# Mutating a minibinder against a Parvularcula Sel1 repeat protein

The target was a Sel1 repeat family protein from Parvularcula, possibly a single domain of it: MSIETRIEEILSAERVPSADEMYRMGIEASTGVEGGGVDLVAAHKWFNLAALQGNEEAMFYRRQITEEMDSRQVAAAQRDAREWLRKHRPAVTPAA

The starting design was a helical minibinder of 85 residues: SEIEELLEELAETFEEEAKEGKFSSEFQSAMKKLFSEIKSALSSGSSSSKKKLKIAIKRMARYIKANLPKDSKLVKLIGKILKLL

The two are predicted to dock like this:
């Protein structure tokens, strides 16, 4: 293993996205601009997580994109957000 | 229509400011993709095309508002368009 590889592992270890980074991930997933197409389940998850950390625009956009989603997609997004929080030990409690 | 006139003004403003060097290559690529979706929705000509147009405009609005200052021309223009939906 090269020293460059070990440094990369150290720098990336245990990193949790900031609220702004989660918000941007939600924007990208909800618009499809990054080339993978629209992924509303991922977008809802990231907006939910960003909103829990105080991003008010994420709260608004989570509600906006829910209008394009069915109940299975919303349930999957909510489950994915809870699973993400369980894995990363959040600083705040998820919104209901 | 007024929405189509504003969308044309939005595109012209985007092109003008892009020529002035105000936007990254990533922002320009994303905006072109979003405009393409709007153009596709406009050419459909059915009642479902109105729903698709609203969705495409809202996607562009989310992207613009996330990437530009509140007082920018594009944010002001997309805000006007949203009020007409």
């Amino acid at each position: 293993m090269s020293i460059e590889t070990r440094i990369e592992e150290i720098l990336s270890a245990e990193r949790v996205p900031s609220a702004d980074e989660m918000y941007r991930m939600g924007i990208e997933a909800s618009t499809g601009v990054e080339g993978g197409g629209v992924d509303l389940v991922a977008a809802h998850k990231w907006f939910n997580l960003a909103a829990l950390q105080g991003n008010e625009e994420a709260m608004f956009y989570r509600r906006q994109i829910t209008e394009e989603m069915d109940s299975r997609q919303v349930a999957a997004a909510q489950r994915d957000a809870r699973e993400w929080l369980r894995k990363h030990r959040p600083a705040v409690t998820p919104a209901a | 229509s007024e929405i189509e006139e504003l969308l044309e003004e939005l595109a012209e403003t985007f092109e003008e400011e892009a020529k002035e060097g105000k936007f990254s290559s990533e922002f320009q690529s994303a905006m072109k993709k979003l405009f393409s979706e709007i153009k596709s929705a406009l050419s459909s000509g059915s009642s479902s095309s109105k729903k698709k147009l609203k969705i495409a405009i809202k996607r562009m609005a989310r992207y613009i508002k996330a990437n530009l200052p509140k007082d920018s021309k594009l944010v002001k223009l997309i805000g006007k368009i949203l009020k007409l939906l």

The site on the target combined helical residues, including Ile27, Ser30, Thr31, Tyr61, Gln64 and the acidic pair Glu67 and Glu68, with loop residues such as Val33 and Val38. In the starting model, binder helix 2 met the loop around Val33, while helix 3 lay across the helical part of the site.

All structures and binding effects here are computational estimates, and it would take experiments to confirm them. Each trial was made from, and compared with, the best design so far, called the parent.

## 1. K33L + I55R + I57V

Combining K33L, I55R and I57V gave a large predicted loss, and the starting design stayed the parent. Binder Lys33 had hydrogen-bonded to the backbone of target Gly32 and rested against Val33. Leucine, whose side chain cannot form that bond, only grazed Gly32. Arg55 touched target Glu68 as isoleucine had, position 57 stayed off the interface, and binder Arg59 lost its contact with target Thr31. A looser hold on the loop was a plausible cause, though no mutation was isolated.

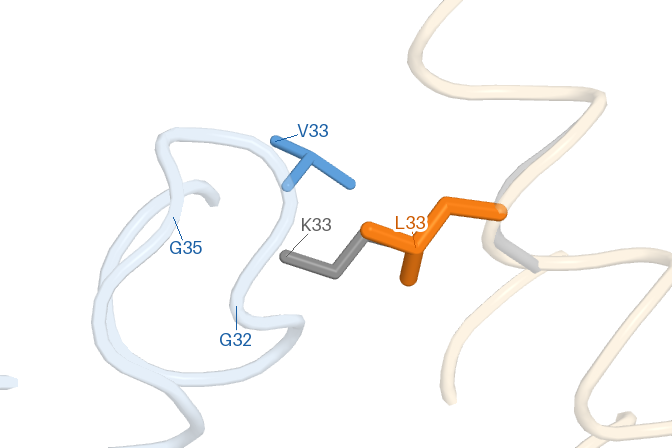
K33L beside target Gly32, Val33 and Gly35, with the old side chain in gray, the new one in orange and target residues in blue. The close-ups each come from a single predicted structure, whose polar contacts are dashed; the text counts only contacts that most of the models share.

## 2. A30P + R59K + Y63L

A30P + R59K + Y63L produced a large predicted loss, with no reliable placement of the binder. In the parent, Ala30 and Tyr63 both touched target Val33, while Arg59 lay against target Thr31 and Val38 and formed a salt bridge with Glu68. Proline can disrupt a helix, lysine lacks arginine's broad guanidinium group, and leucine offers less surface than tyrosine, so any of them could have contributed.

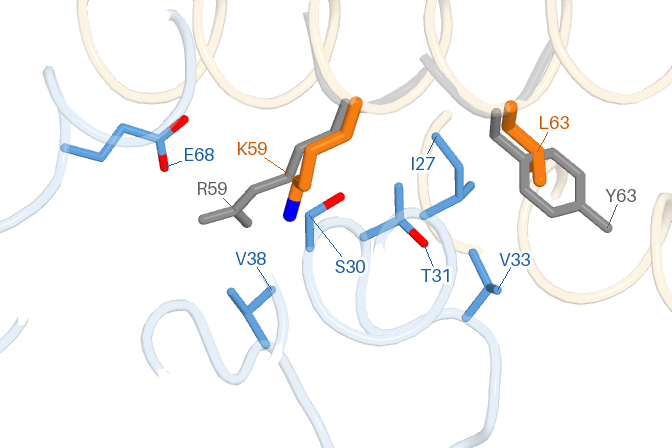
R59K and Y63L laid onto the parent's pose, with target Ile27, Ser30, Thr31, Val33, Val38 and Glu68.

## 3. K33Y + A61L + Y63M

With K33Y + A61L + Y63M, the predicted loss was again large, and the bound arrangement was uncertain. Binder Lys33 and Tyr63 had both engaged the target loop at Val33, and binder Ala61 had just brushed target Tyr61. The variant may have disturbed the loop contacts, crowded that tyrosine with the bulkier leucine, or both.

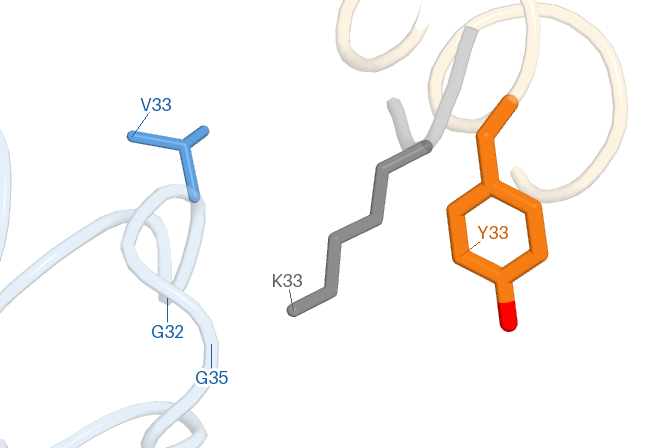
K33Y superimposed on the parent's pose, near target Gly32, Val33 and Gly35.

## 4. E4V

The single mutation E4V brought a predicted gain and was carried forward in the new parent. Position 4 sat in binder helix 1, where neither glutamate nor valine made steady contact with the target. The contacts therefore did not explain the improvement.

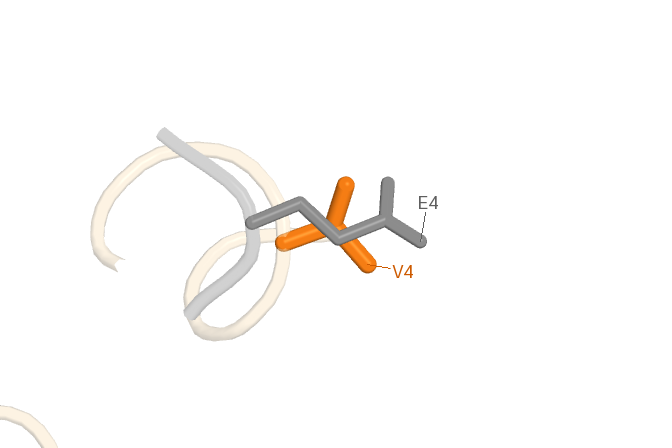
E4V, with no target residue near enough to be drawn.

## 5. E26L + R59Q + A66S

E26L + R59Q + A66S led to a large predicted loss and left no dependable model of the complex. Binder Glu26 had been close to the like-charged target Glu34, so removing its charge might have helped. However, Gln59 could not reproduce the salt bridge from Arg59 to target Glu68. Serine also put a polar group where binder Ala66 had leaned on target Ile27 and made a backbone hydrogen bond to Arg24. Either cost could have outweighed any relief from repulsion.

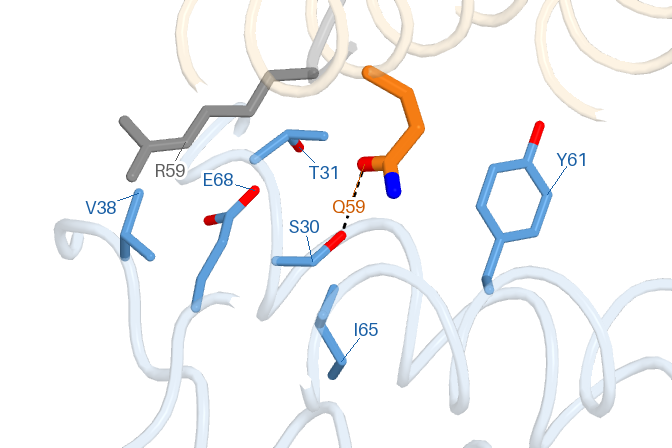
R59Q among target Ser30, Thr31, Val38, Tyr61, Ile65 and Glu68.

## 6. A30M

A30M alone was enough for a large predicted loss. Methionine still touched target Val33, as alanine had, but binder Leu34, one turn along helix 2, lost its own contact with that valine. This suggested that a small residue at position 30 let the helix settle around Val33, whereas a long one got in its neighbor's way.

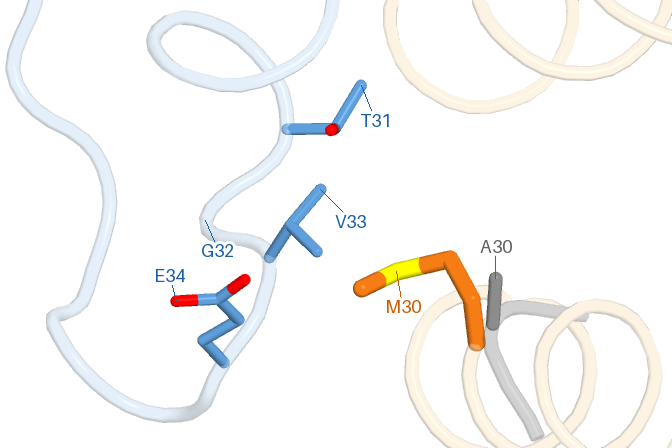
A30M next to target Thr31, Gly32, Val33 and Glu34.

## 7. R59F

R59F caused a large predicted loss, and the binder could no longer be placed with confidence. Arginine had done two jobs, laying its long side chain against target Thr31 and Val38 and pairing its charged tip with Glu68. A rigid, neutral ring probably could not serve such a mixed surface. As a lone mutation, this tied the damage directly to binder position 59.

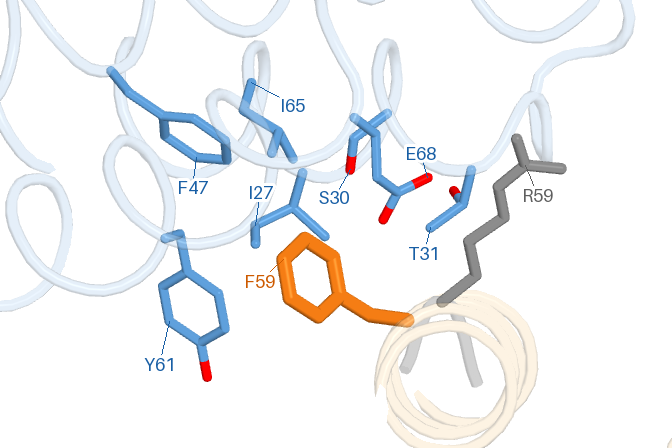
R59F with target Ile27, Ser30, Thr31, Phe47, Tyr61, Ile65 and Glu68.

## 8. E37D + K58Q + R62D

The outcome of E37D + K58Q + R62D was a large predicted loss, without a trustworthy binding geometry. Binder Arg62 had hydrogen-bonded to target Gln64 and to both the backbone and side chain of Ser30, while resting on Tyr61. Binder Lys58 had formed a salt bridge with target Glu67, and Glu37 had no steady partner. Short, negative aspartate at position 62 was a natural suspect, since it could not replace arginine as a donor, but it was not tested alone.

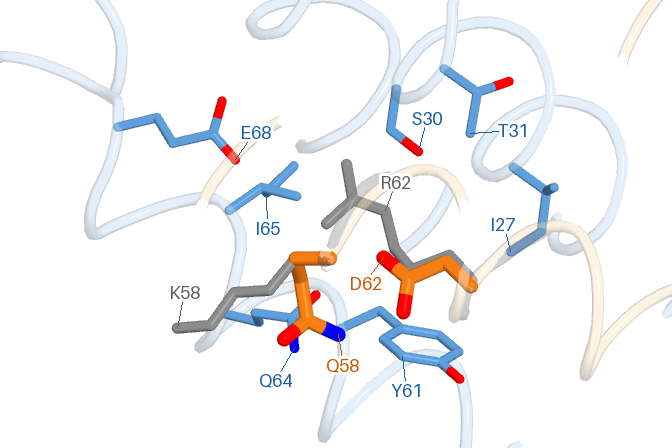
R62D and K58Q laid onto the parent's pose, with target Ile27, Ser30, Thr31, Tyr61, Gln64, Ile65 and Glu68.

## 9. R62K

R62K left predicted binding about unchanged, so the parent kept arginine. Lysine retained a hydrogen bond to target Ser30 and lay against Ile27 and Tyr61. It gave up the bonds to Gln64 and the Ser30 backbone, but binder Arg59 picked up the latter. Another long, positive side chain apparently sufficed, perhaps helped by that compensation.

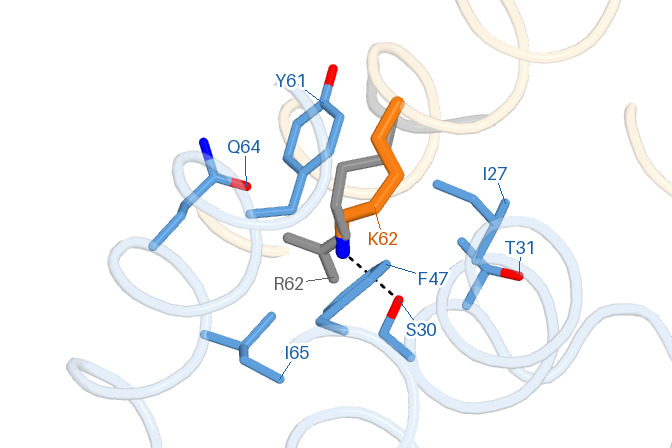
R62K surrounded by target Ile27, Ser30, Thr31, Phe47, Tyr61, Gln64 and Ile65.

## 10. L34V + E37D + R62F

For L34V + E37D + R62F, the predicted loss was large and no convincing complex emerged. Valine shortened the binder side chain that had reached target Val33, and position 37 had been off the interface. Phenylalanine might seem a good partner for target Tyr61, but it could make none of the side-chain hydrogen bonds of Arg62. Their removal probably mattered, although the other mutations may have shared the blame.

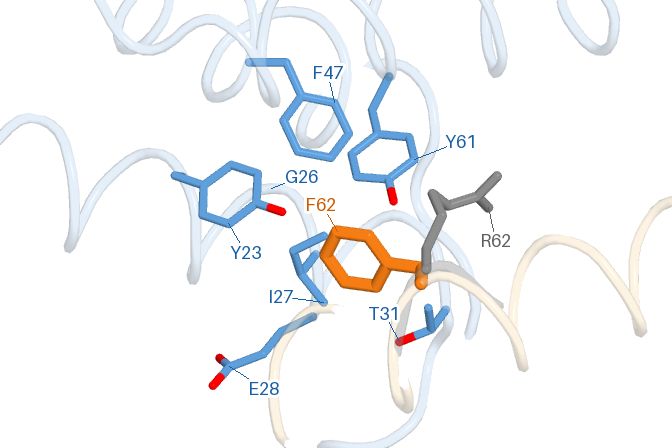
R62F superimposed on the parent's pose, with target Tyr23, Gly26, Ile27, Glu28, Thr31, Phe47 and Tyr61.

## 11. I57V + K58Q + A61G

I57V + K58Q + A61G delivered a predicted gain, and all three joined E4V in the parent. Gln58 stayed against target Gln64 but lacked lysine's salt bridge to Glu67, so that bridge was dispensable in this combination. Binder Gly61 lightly touched target Tyr61, where the parent's alanine had no steady contact, and Val57 remained off the interface.

These small changes did not clearly explain the gain, and no one mutation could take the credit. I57V and K58Q had each appeared in a large predicted loss, showing how little a failed combination says about each member.

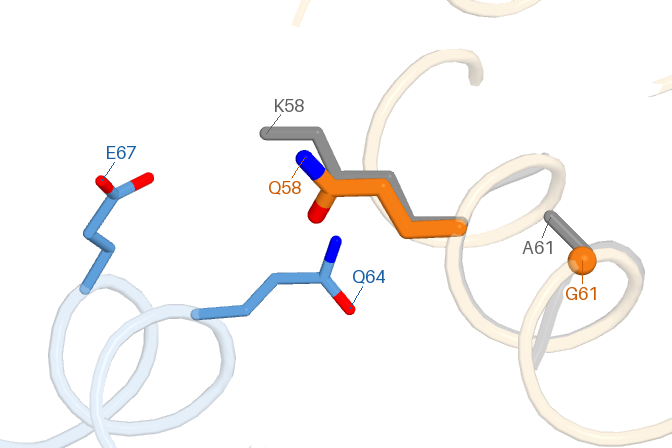
K58Q and A61G with target Gln64 and Glu67.

## 12. S43A + K52E + I55K

Together, S43A, K52E and I55K were roughly neutral in the prediction and were not kept. Binder positions 43 and 52 had no steady target contact before or after. Lys55 touched target Glu68, as isoleucine had, without forming a salt bridge. Meanwhile, binder Arg59 lost its bridge to Glu68 and its contact with Val38. The contacts did not reveal why this carried no net cost.

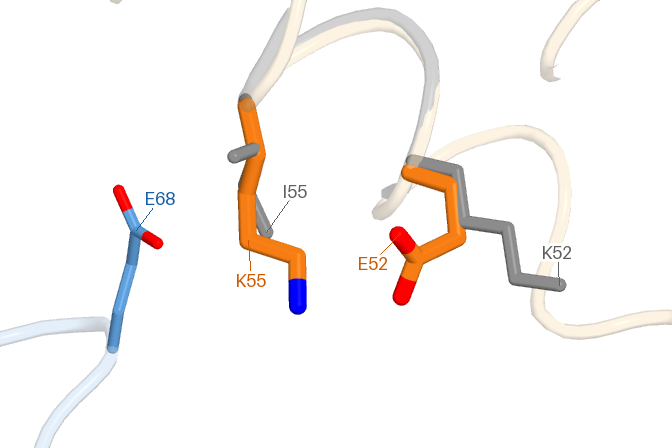
I55K and K52E with target Glu68.

## 13. S25A + I55K + L82E

S25A + I55K + L82E came out as a predicted loss. Lys55 again kept the contact with target Glu68, while binder positions 25, in helix 2, and 82, in helix 4, made no steady contact either way. Replacing a leucine with charged glutamate might have strained the binder's fold, but the interface offered no explanation.

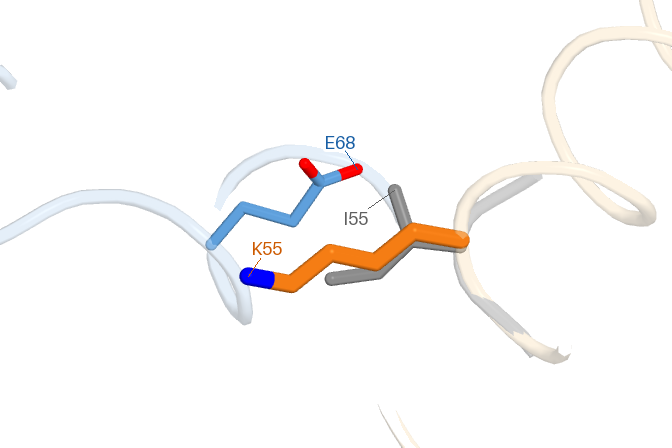
I55K beside target Glu68.

## 14. I55K

On its own, I55K also gave a predicted loss, so isoleucine stayed. Lysine next to target Glu68 looked attractive by charge, yet it only rested against that residue, with no salt bridge. Branched, nonpolar isoleucine may have fitted the glutamate's methylene groups better. This mutation could have accounted for trial 13, whereas its companions in trial 12 apparently offset it.

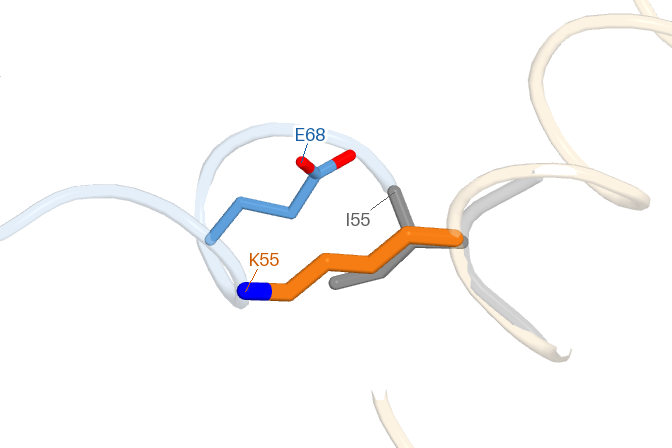
The I55K mutation and target Glu68.

## 15. K50A

K50A made essentially no difference to predicted binding, and the parent was retained. Although position 50 belonged to binder helix 3, neither lysine nor alanine there engaged the target steadily.

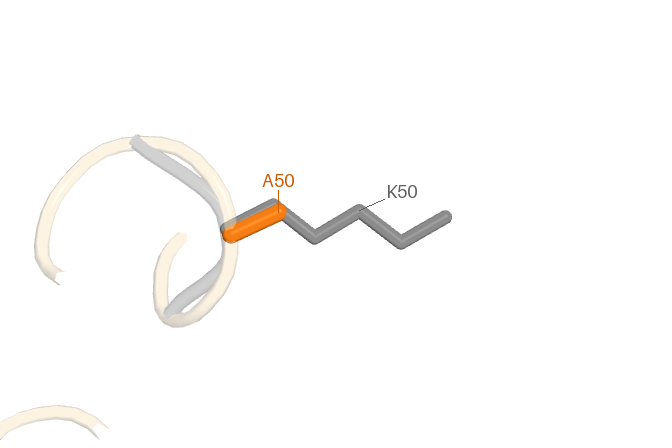
K50A, with no target residue within drawing distance.

## 16. Q28V

With Q28V, the prediction stayed about level, and the mutation was not adopted. This position in binder helix 2 had no steady target contact with either side chain, so the added hydrophobic surface presumably found no partner.

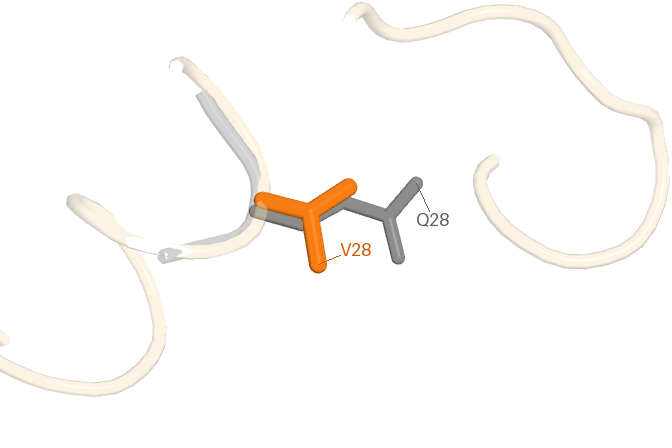
Q28V, too far from the target for any of its residues to appear.

## 17. D71K

The charge reversal D71K yielded neither a clear predicted gain nor a loss, leaving the parent in place. The residue sat in a binder loop and made no lasting contact with the target in either form.

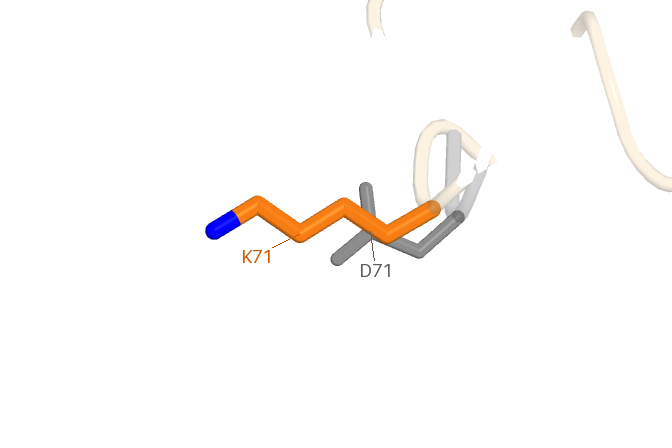
D71K, with no target residue close enough to show.

## The final design and what the target favors

The best design came from trial 11 and carried E4V + I57V + K58Q + A61G: SEIVELLEELAETFEEEAKEGKFSSEFQSAMKKLFSEIKSALSSGSSSSKKKLKIAVQRMGRYIKANLPKDSKLVKLIGKILKLL

It showed a large predicted gain over the start, with a confidently modelled interface. Most of the original contacts survived, and the source of the gain was not evident from them.

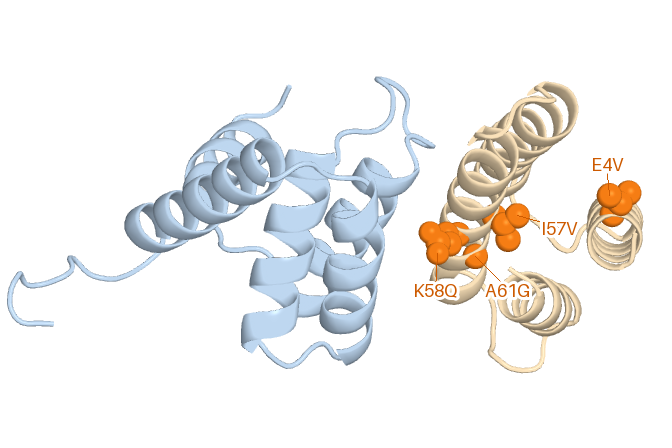
The whole final complex, with the target in pale blue, the binder in pale orange and side chains that differ from the start as orange spheres.

The predictions favored long, positive side chains at the center of binder helix 3. Arg59 spanned target Thr31, Val38 and Glu68, and every variant replacing it fared far worse, although only phenylalanine was tried alone. Arg62 hydrogen-bonded to target Ser30 and Gln64 while lying against Ile27 and Tyr61. Lysine was tolerated there, but combinations containing aspartate or phenylalanine were not.

Around target Val33, the favored arrangement was a small Ala30, hydrophobic Leu34 and aromatic Tyr63, with binder Lys33 bonding to the loop backbone, at Val33 in the final model. Along helix 3, nonpolar Ile55 met target Glu68, neutral Gln58 sufficed against Gln64, and small Ala66 sat by Ile27 and Arg24. Of these, only positions 30 and 55 were tested singly.

The predictions argued against adding bulk at binder position 30, stripping the charge and hydrogen-bond donors from positions 59 and 62, or putting a positive charge at position 55 simply because a target glutamate lay nearby.